The target is orotate phosphoribosyltransferase, an enzyme of pyrimidine biosynthesis. The binder is an antibody Fv with a heavy chain (HC) and a light chain (LC).

Target: MEQYKRDFIEFALSRNVLKFGEFTLKSGRKSPYFFNAGLFNTGADLARLGEFYAAAIQASAVDFDVVFGPAYKGIPIGTSVSVALFNRYGIDKPVCFNRKEVKDHGEGGNLIGSPLQGKILLVDDVITAGTAIRESMELISANQAELAAVLIALNRKERGKGELSAIQEVERDYQCQVLSIIDLDDLMQFIEQDPRYSSHLPEMRAYRAEFGV

Starting design: VH: DVQLQESGPSLVKPSQTLSLTCSVTGDFKSVDLLSWIRKFPGNRLEYMGFVTYDGIIFYNPSLKSRISITRDTSKNQYYLDLNSVTTEDTATYYCANELGYYWGQGTLVTVSA VL: DIVLTQSPATLSVTPGNSVSLSCRASQSVNSSLHWYQQKSHESPRLLIKYASTLESGIPSRFSGSGSGTDFTLSINSVETEDFGMYFCQQNFKEPATFGGGTKLEIK

Backbone model:
Amino acid sequence: MEQYKRDFIEFALSRNVLKFGEFTLKSGRKSPYFFNAGLFNTGADLARLGEFYAAAIQASAVDFDVVFGPAYKGIPIGTSVSVALFNRYGIDKPVCFNRKEVKDHGEGGNLIGSPLQGKILLVDDVITAGTAIRESMELISANQAELAAVLIALNRKERGKGELSAIQEVERDYQCQVLSIIDLDDLMQFIEQDPRYSSHLPEMRAYRAEFGV
Amino acid sequence: DVQLQESGPSLVKPSQTLSLTCSVTGDFKSVDLLSWIRKFPGNRLEYMGFVTYDGIIFYNPSLKSRISITRDTSKNQYYLDLNSVTTEDTATYYCANELGYYWGQGTLVTVSA
Amino acid sequence: DIVLTQSPATLSVTPGNSVSLSCRASQSVNSSLHWYQQKSHESPRLLIKYASTLESGIPSRFSGSGSGTDFTLSINSVETEDFGMYFCQQNFKEPATFGGGTKLEIK
């Protein structure tokens, strides 16, 4: 496991963004772990988070022209990522956001920042149902741009109602790559190697066996 | 900024359900996670569980068969139901956000015949 | 569950003196250990988060230290408003748990 992935798991644990235990997800599914990126909520948290996104971008070698952060959660993430790309790697990319509250201009994005052009790296915290991705794809198409990849913090690698995960459905439907800082396999490898958390392995393995993709 | 206030009955009979409401005023969107905590006579604190704004739930296993935590985002309210209470459930009940930046004032619930 | 043992149970101090309160965890909680003050008839008040981070609005005479299993809350030059109960709490492993408390009282 790459060092930035291990460091991200440690960071998420230290901020109680990631927890092991027994949780009930909104769907009613019992999960042996909890991940809530909303708990990254200080300047230091966002600065570190941006560095982890930037490390994942570099590790992927994804080719892109513009960072796009959809409202609302993608705005602080996109900002943090863009700053980290420049500070850590000397990579200065245009940044674009949208506004949802376009009262007098009708629906569709009011774009903020640089033009939404070329190959777009879409950044967000998670993908749960694909609605935000679908809305972002409409904006990208309307501006004659193309999606290079989607980057999220955690890919749970678990099926929805059918055979595929929400992430796999996005990849299929938009013929795109969804990147993540970490995924369920990374979590499994981390807890296998760490005595503090290894007592959760049986439940994590059972979960992966039942819902894993 | 944010204020939390518990409300509900102060007296509940054994075997009944204790039902409490936590009302959020002010910037309720800053409450990402709402917890219920109780303080027994003798100053022992027990963490009961939480619900996130997005609906993820945790219950303390010691209460799991009896506890329900829910929310109504349209009313900015969170709810605690504790079934089949006994006199051992007599405590002051608090709602608090993550880490307790905000706490309600607490409400004493006595379970007595 | 992770058990937090606070000592001493009661600590008597003359205002102006400094004190240290101990919290020991039954297993490592890393730095996910938080300190609360509760005065009579009041709700708990967060003092220190993540072992050593002073919460906004808390006087600088409060400080926290430690990691893993051994944690300390220090109060330099205790003031009369500081008397009351002090609790540690871990939220490293669910369920979150509290220590039994230390009563800080006037000597």
């Amino acid at each position: 496991m790459e060092q930035y992935k291990r460091d991200f798991i440690e960071f998420a644990l230290s901020r109680n963004v990631l927890k092991f235990g027994e949780f009930t997800l909104k769907s009613g599914r019992k999960s042996p772990y909890f991940f809530n990126a909303g708990l990254f909520n200080t300047g230091a948290d966002l600065a570190r988070l941006g560095e982890f996104y930037a490390a994942a971008i570099q590790a992927s070698a994804v080719d892109f022209d513009v960072v796009f952060g959809p409202a609302y959660k993608g705005i602080p993430i996109g900002t943090s990522v863009s700053v980290a790309l420049f500070n850590r790697y000397g990579i200065d990319k245009p940044v674009c956001f949208n506004r949802k509250e376009v009262k007098d201009h009708g629906e569709g994005g009011n774009l903020i920042g640089s033009p939404l052009q070329g190959k777009i790296l879409l950044v967000d915290d998670v993908i749960t149902a694909g609605t935000a991705i679908r809305e972002s794809m409409e904006l990208i198409s309307a501006n004659q741009a193309e999606l290079a990849a989607v980057l999220i913090a955690l890919n749970r690698k678990e099926r929805g109602k059918g055979e595929l995960s929400a992430i796999q459905e996005v990849e299929r439907d938009y013929q795109c790559q969804v990147l993540s800082i970490i995924d369920l396999d990374d979590l499994m490898q981390f807890i296998e190697q760490d005595p503090r958390y290894s007592s959760h392995l049986p439940e994590m393995r059972a979960y992966r066996a039942e819902f894993g993709v | 900024d944010v204020q939390l206030q518990e409300s509900g009955p102060s007296l509940v009979k054994p075997s009944q359900t204790l039902s409490l409401t936590c009302s959020v005023t002010g910037d309720f969107k800053s409450v990402d996670l709402l917890s219920w905590i109780r303080k027994f006579p003798g100053n022992r604190l027990e963490y009961m569980g939480f619900v996130t704004y997005d609906g993820i739930i945790f219950y303390n296993p010691s209460l799991k068969s009896r506890i329900s935590i829910t929310r109504d985002t349209s009313k900015n309210q969170y709810y605690l139901d504790l079934n089949s209470v006994t006199t051992e459930d007599t405590a002051t009940y608090y709602c608090a956000n993550e880490l307790g930046y905000y706490w309600g004032q607490g409400t004493l619930v006595t379970v007595s015949a | 569950d992770i058990v937090l043992t606070q000592s001493p149970a009661t600590l008597s101090v003359t205002p102006g003196n400094s004190v240290s309160l101990s919290c020991r965890a039954s297993q490592s909680v890393n730095s996910s250990l938080h300190w609360y003050q509760q005065k009579s008839h009041e709700s708990p008040r967060l003092l220190i988060k993540y072992a050593s981070t002073l919460e906004s609005g808390i006087p600088s005479r409060f400080s926290g230290s430690g990691s893993g299993t051994d944690f300390t809350l220090s109060i330099n030059s205790v003031e009369t408003e500081d008397f009351g109960m002090y609790f540690c709490q871990q939220n490293f492993k669910e369920p979150a748990t509290f220590g039994g408390g230390t009563k800080l009282e006037i000597k």

The site spans strand residues K19, F23, T24, L25 and F34, helix residues R15, G38, L39 and K73, and loop residues including N16, K26, N36, R196 and Y197. Binder residues are marked HC or LC and numbered sequentially along each chain; unmarked residues are the target's. All structures are predicted, and every binding outcome is computed from them rather than measured.

Problem: The starting design is the current lead. What does HC F50Y + LC N91H, in CDR-H2 and CDR-L3, do to it?

Solution: The pair is predicted to be very harmful, leaving no reliable pose. HC F50 rests against F23 and F34, while LC N91 hydrogen-bonds to N16 and, through its backbone, K19. Either larger replacement may crowd its neighbours.

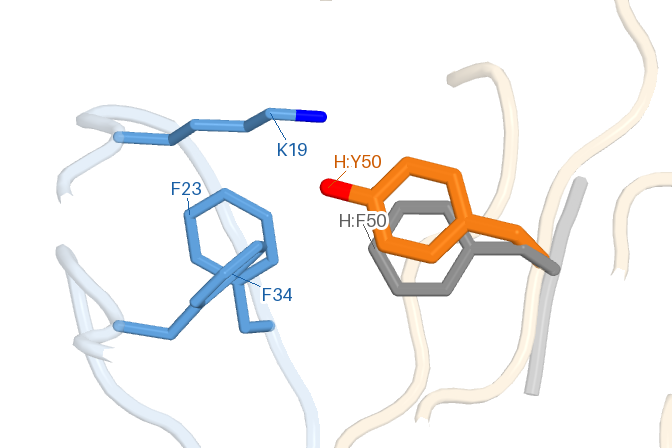
HC F50Y is shown by K19, F23 and F34, with the old side chain gray, the new orange and target residues blue. The close-ups each come from a single predicted structure, whose polar contacts are dashed; a bond that most other predictions lack is treated as absent in the text.

Problem: How does HC F58Y + LC Y50R, in CDR-H2 and CDR-L2, fare?

Solution: It is predicted to be harmless but no improvement, so the current lead stays. HC Y58 still meets F23. LC R50 keeps contact with R15, but loses tyrosine's hydrogen bonds to R15 and N16 and brings like charges together, apparently at little net cost.

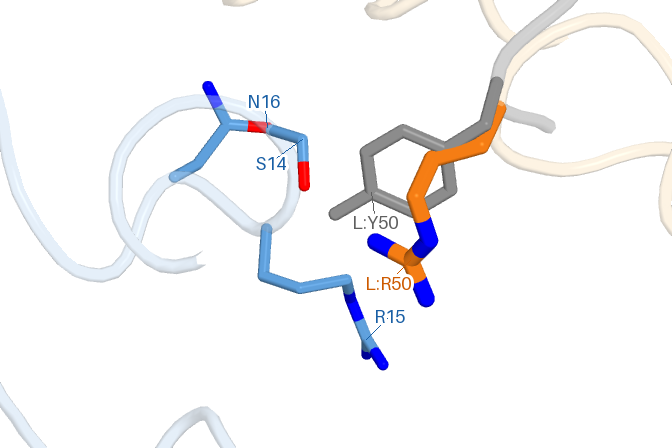
LC Y50R is drawn with S14, R15 and N16.

Problem: What follows from HC I57S + LC N30D, in CDR-H2 and CDR-L1?

Solution: Predicted to be helpful, this becomes the current lead. LC D30 trades hydrogen bonds to R196 and Y197 for a salt bridge with R196, a plausible source of the gain. HC S57 keeps the backbone hydrogen bond to T24, which needs no particular side chain. HC D32 also gains contact with G38.

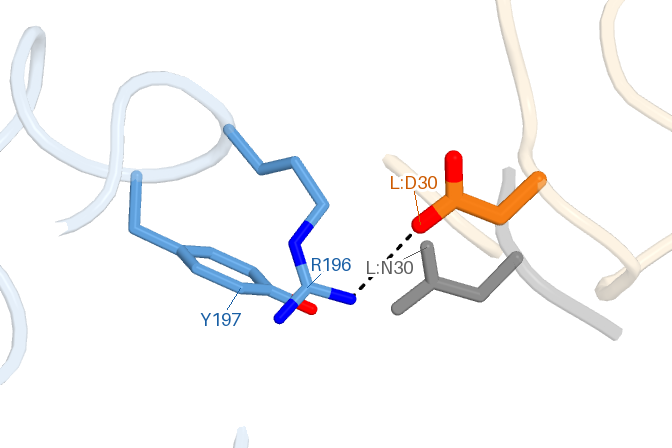
LC N30D appears beside R196 and Y197.

Problem: What about HC F50E + HC F58W?

Solution: This trial is predicted to be very harmful, and no dependable pose emerges. Both phenylalanines lie against F23. Glutamate would bury a charge in an aromatic patch, and tryptophan may be too bulky.

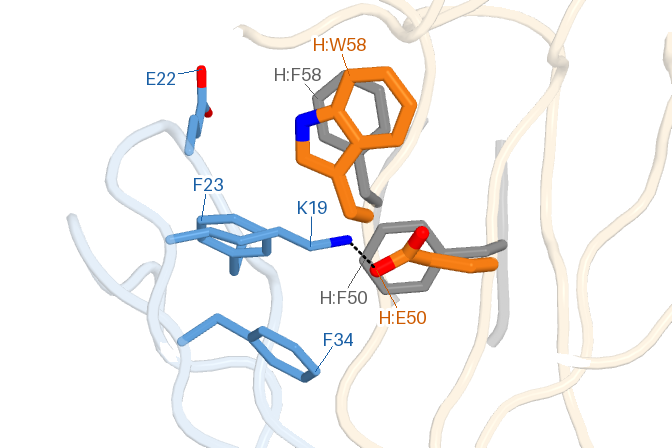
HC F50E + HC F58W is shown with K19, E22, F23 and F34.

Problem: How does HC I56M + LC E94W, in CDR-H2 and CDR-L3, compare?

Solution: The mutations are predicted to be very harmful, with no trustworthy pose. HC I56 fits against L25 and F34; LC E94 touches F23 and pairs with K19. A longer chain or a large ring may not fit these spaces.

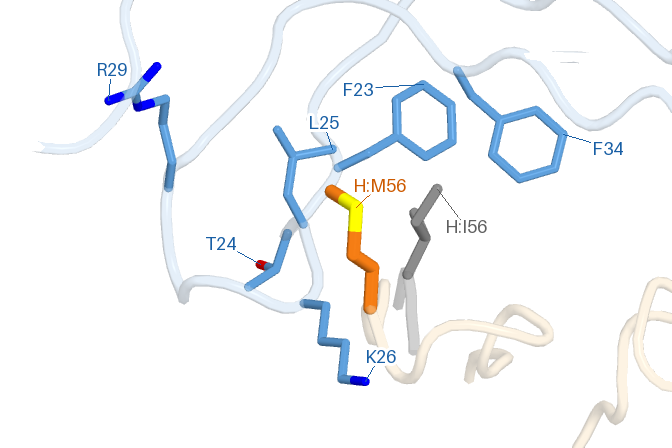
HC I56M, overlaid on the earlier design's pose, is shown with F23, T24, L25, K26, R29 and F34.

Problem: What is the effect of HC F50L + HC D54E?

Solution: It is predicted to be very harmful. HC E54 preserves the salt bridge to K73, but HC L50 makes no stable target contact, and LC F92 leaves Y197. Losing the ring against F23 and F34 seems the likelier cause.

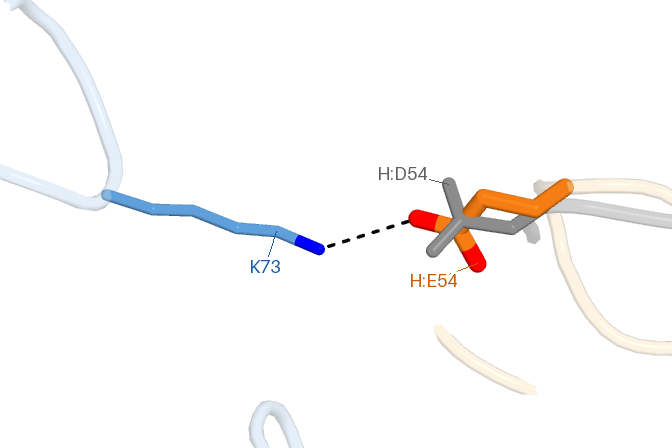
HC D54E is drawn with K73.

Problem: What does HC G55E + HC I56V, both in CDR-H2, do?

Solution: The pair is predicted to be helpful and joins the current lead. Where glycine only grazed the target, HC E55 lies along K26, adding a salt bridge and a backbone hydrogen bond. The smaller HC V56 still reaches L25 and F34. These contacts seem to outweigh the loss of HC D54's bridge to K73.

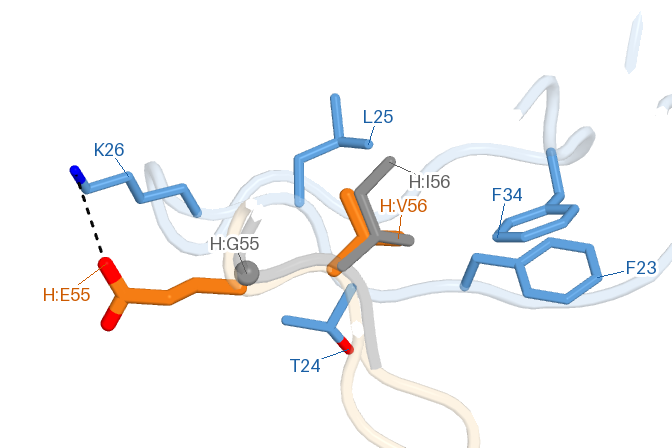
HC G55E + HC I56V appears with F23, T24, L25, K26 and F34.

Problem: How does HC F50T + HC T52Q turn out?

Solution: This is predicted to be very harmful, and the pose becomes uncertain. Both original residues touch F34. Removing a ring and adding a longer polar chain probably spoils that hydrophobic fit.

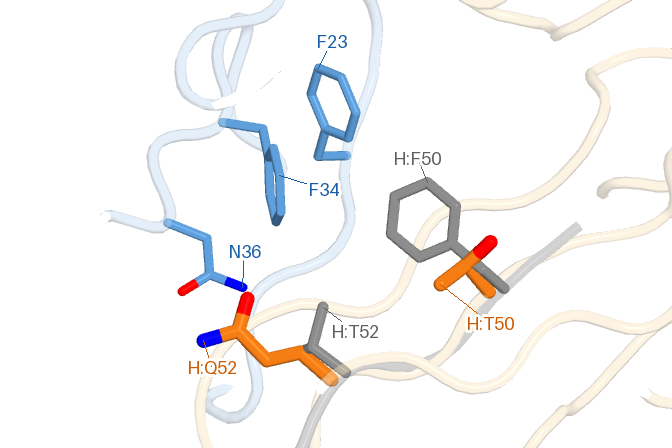
HC F50T + HC T52Q is shown near F23, F34 and N36.

Problem: What comes of HC D32L, in CDR-H1, together with LC Y50Q?

Solution: The combination is predicted to be harmful. HC L32 reaches L39, whereas aspartate only brushed N36 and G38. However, LC Q50 gives up the packing and hydrogen bond with R15. Hydrogen bonds from HC E55, LC N91 and LC F92 also vanish, suggesting a wider disturbance.

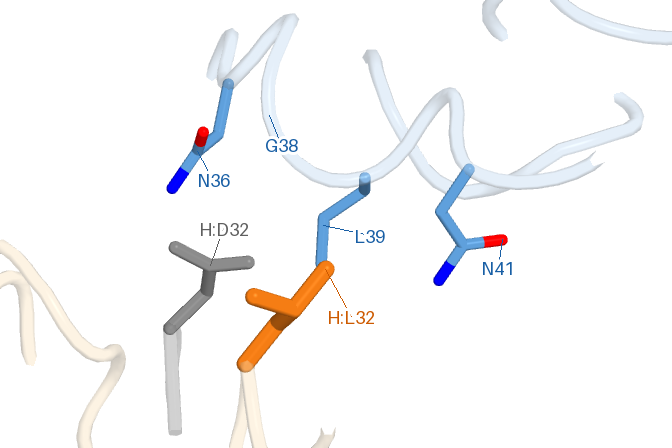
HC D32L is drawn with N36, G38, L39 and N41.

Problem: What about HC D32S + HC E98D, in CDR-H1 and CDR-H3?

Solution: These too are predicted to be harmful. HC S32 gains hydrogen bonds to N36 and G38, and the shorter HC D98 still touches L39, so the contacts do not explain the decline.

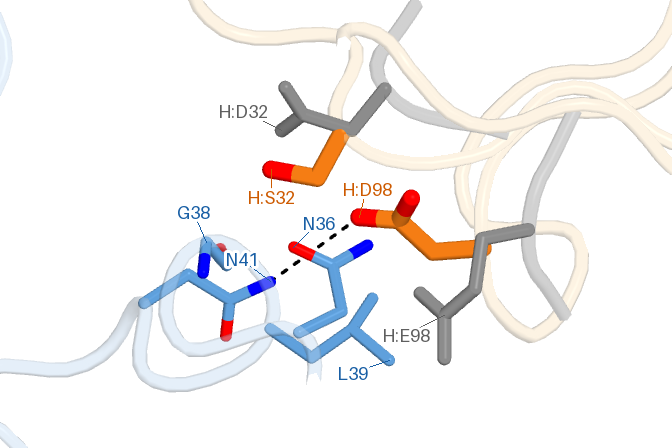
HC D32S + HC E98D appears with N36, G38, L39 and N41.

Problem: How does HC D32N + HC F58M fare?

Solution: Predicted to be harmless, it does not displace the current lead. HC N32 hydrogen-bonds to the G38 backbone, while HC E55 loses its backbone bond to K26. HC M58 maintains contact with F23, suggesting that an aromatic ring is optional there.

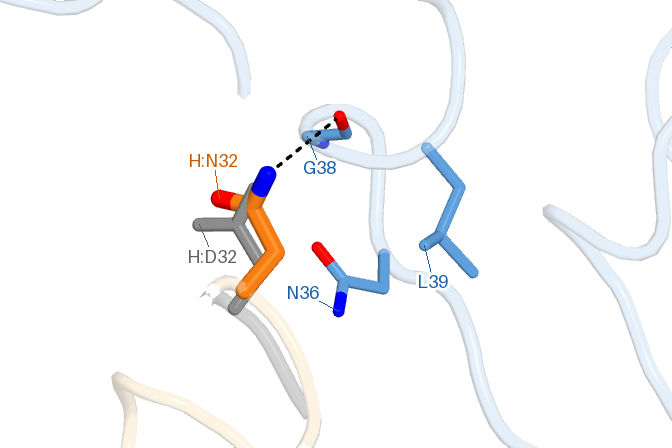
HC D32N is shown beside N36, G38 and L39.

Problem: What does HC E55Q + LC Y50F do?

Solution: The change is predicted to be neutral and is not kept. HC Q55 loses the salt bridge but retains packing and the backbone bond with K26. LC F50 loses its hydrogen bond yet still lies against R15. Shape may matter more than polar pairing at both positions.

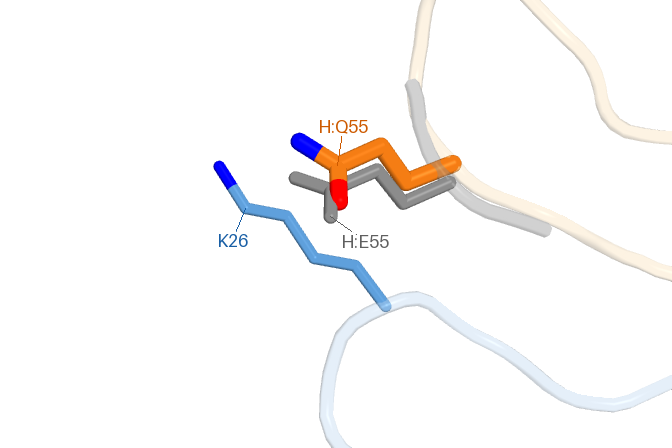
HC E55Q is drawn with K26.

Problem: What results from HC D32E + LC E94I?

Solution: This trial is predicted to be helpful and gives a new current lead. One methylene longer, HC E32 packs against G38 and L39 and forms a salt bridge with K73. LC I94 gives up the bridge to K19 but covers K19, G21 and F23, a surface that plausibly suits a hydrophobic branch. Either mutation could supply the gain.

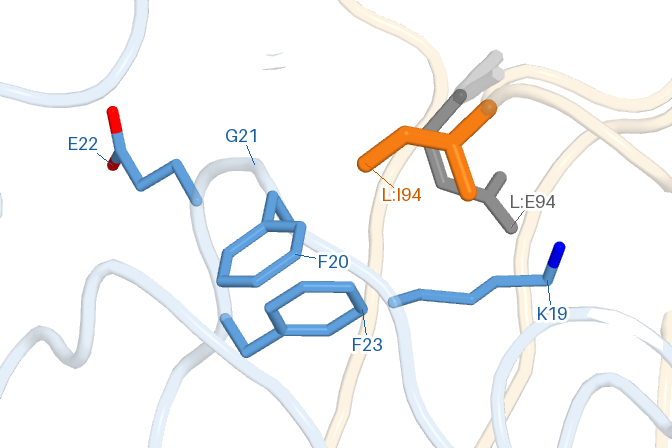
LC E94I appears with K19, F20, G21, E22 and F23.

Problem: How does LC Y50Q + LC F92Q compare?

Solution: It is predicted to be harmful. Both glutamines merely skim the target. LC Y50's hold on R15 and N16 is gone, as is LC F92's backbone hydrogen bond to K19. The rings may help seat these loops.

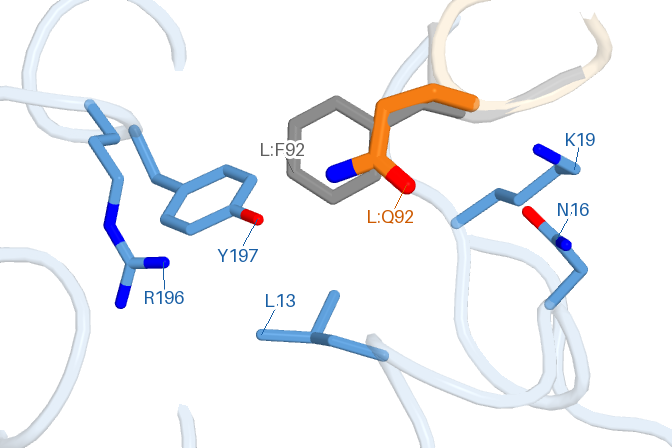
LC F92Q is shown with L13, N16, K19, R196 and Y197.

Problem: What is the effect of HC E32S + LC I94E?

Solution: The pair is predicted to be very harmful. HC S32 gains a backbone bond to N36 but loses L39 and K73. LC E94 regains the K19 salt bridge but leaves G21, and LC S32 loses its hydrogen bond to N16. The new polar contacts apparently cannot compensate.

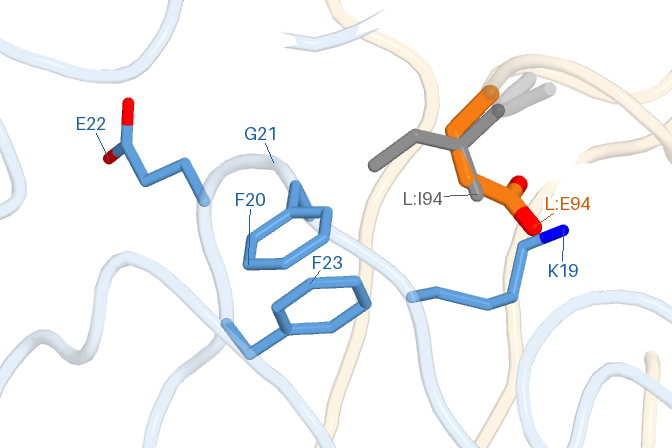
LC I94E is drawn with K19, F20, G21, E22 and F23.

The best design carries HC D32E + HC G55E + HC I56V + HC I57S + LC N30D + LC E94I. It is predicted to bind far better than the start, with a confidently modelled interface.

Final design: VH: DVQLQESGPSLVKPSQTLSLTCSVTGDFKSVELLSWIRKFPGNRLEYMGFVTYDEVSFYNPSLKSRISITRDTSKNQYYLDLNSVTTEDTATYYCANELGYYWGQGTLVTVSA VL: DIVLTQSPATLSVTPGNSVSLSCRASQSVDSSLHWYQQKSHESPRLLIKYASTLESGIPSRFSGSGSGTDFTLSINSVETEDFGMYFCQQNFKIPATFGGGTKLEIK

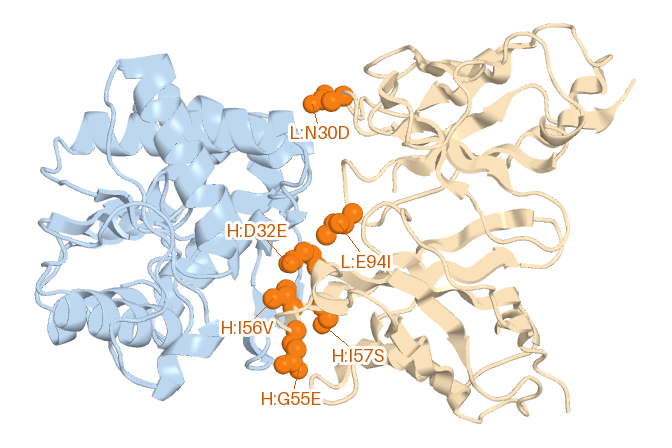
The final complex shows the target in pale blue, the binder in pale orange and the changed side chains as orange spheres.

The predictions favor a hydrophobic core over F23, L25 and F34: phenylalanine at HC 50, compact residues at HC 52 and HC 56, and phenylalanine, tyrosine or methionine at HC 58. Beside it, they favor isoleucine at LC 94 and backbone pairing between HC 57 and T24. Around the rim they favor acids facing basic residues: HC E32 at K73, LC D30 at R196 and HC E55 at K26, although glutamine is tolerated at HC 55. LC 50 appears to need a side chain that packs against R15, while LC N91 and LC F92 hold N16 and K19.

Since mutations came in pairs, individual blame remains an inference. Still, the predictions argue against replacing HC F50, adding bulk around the core, placing glutamine at LC 50 or placing serine at HC 32.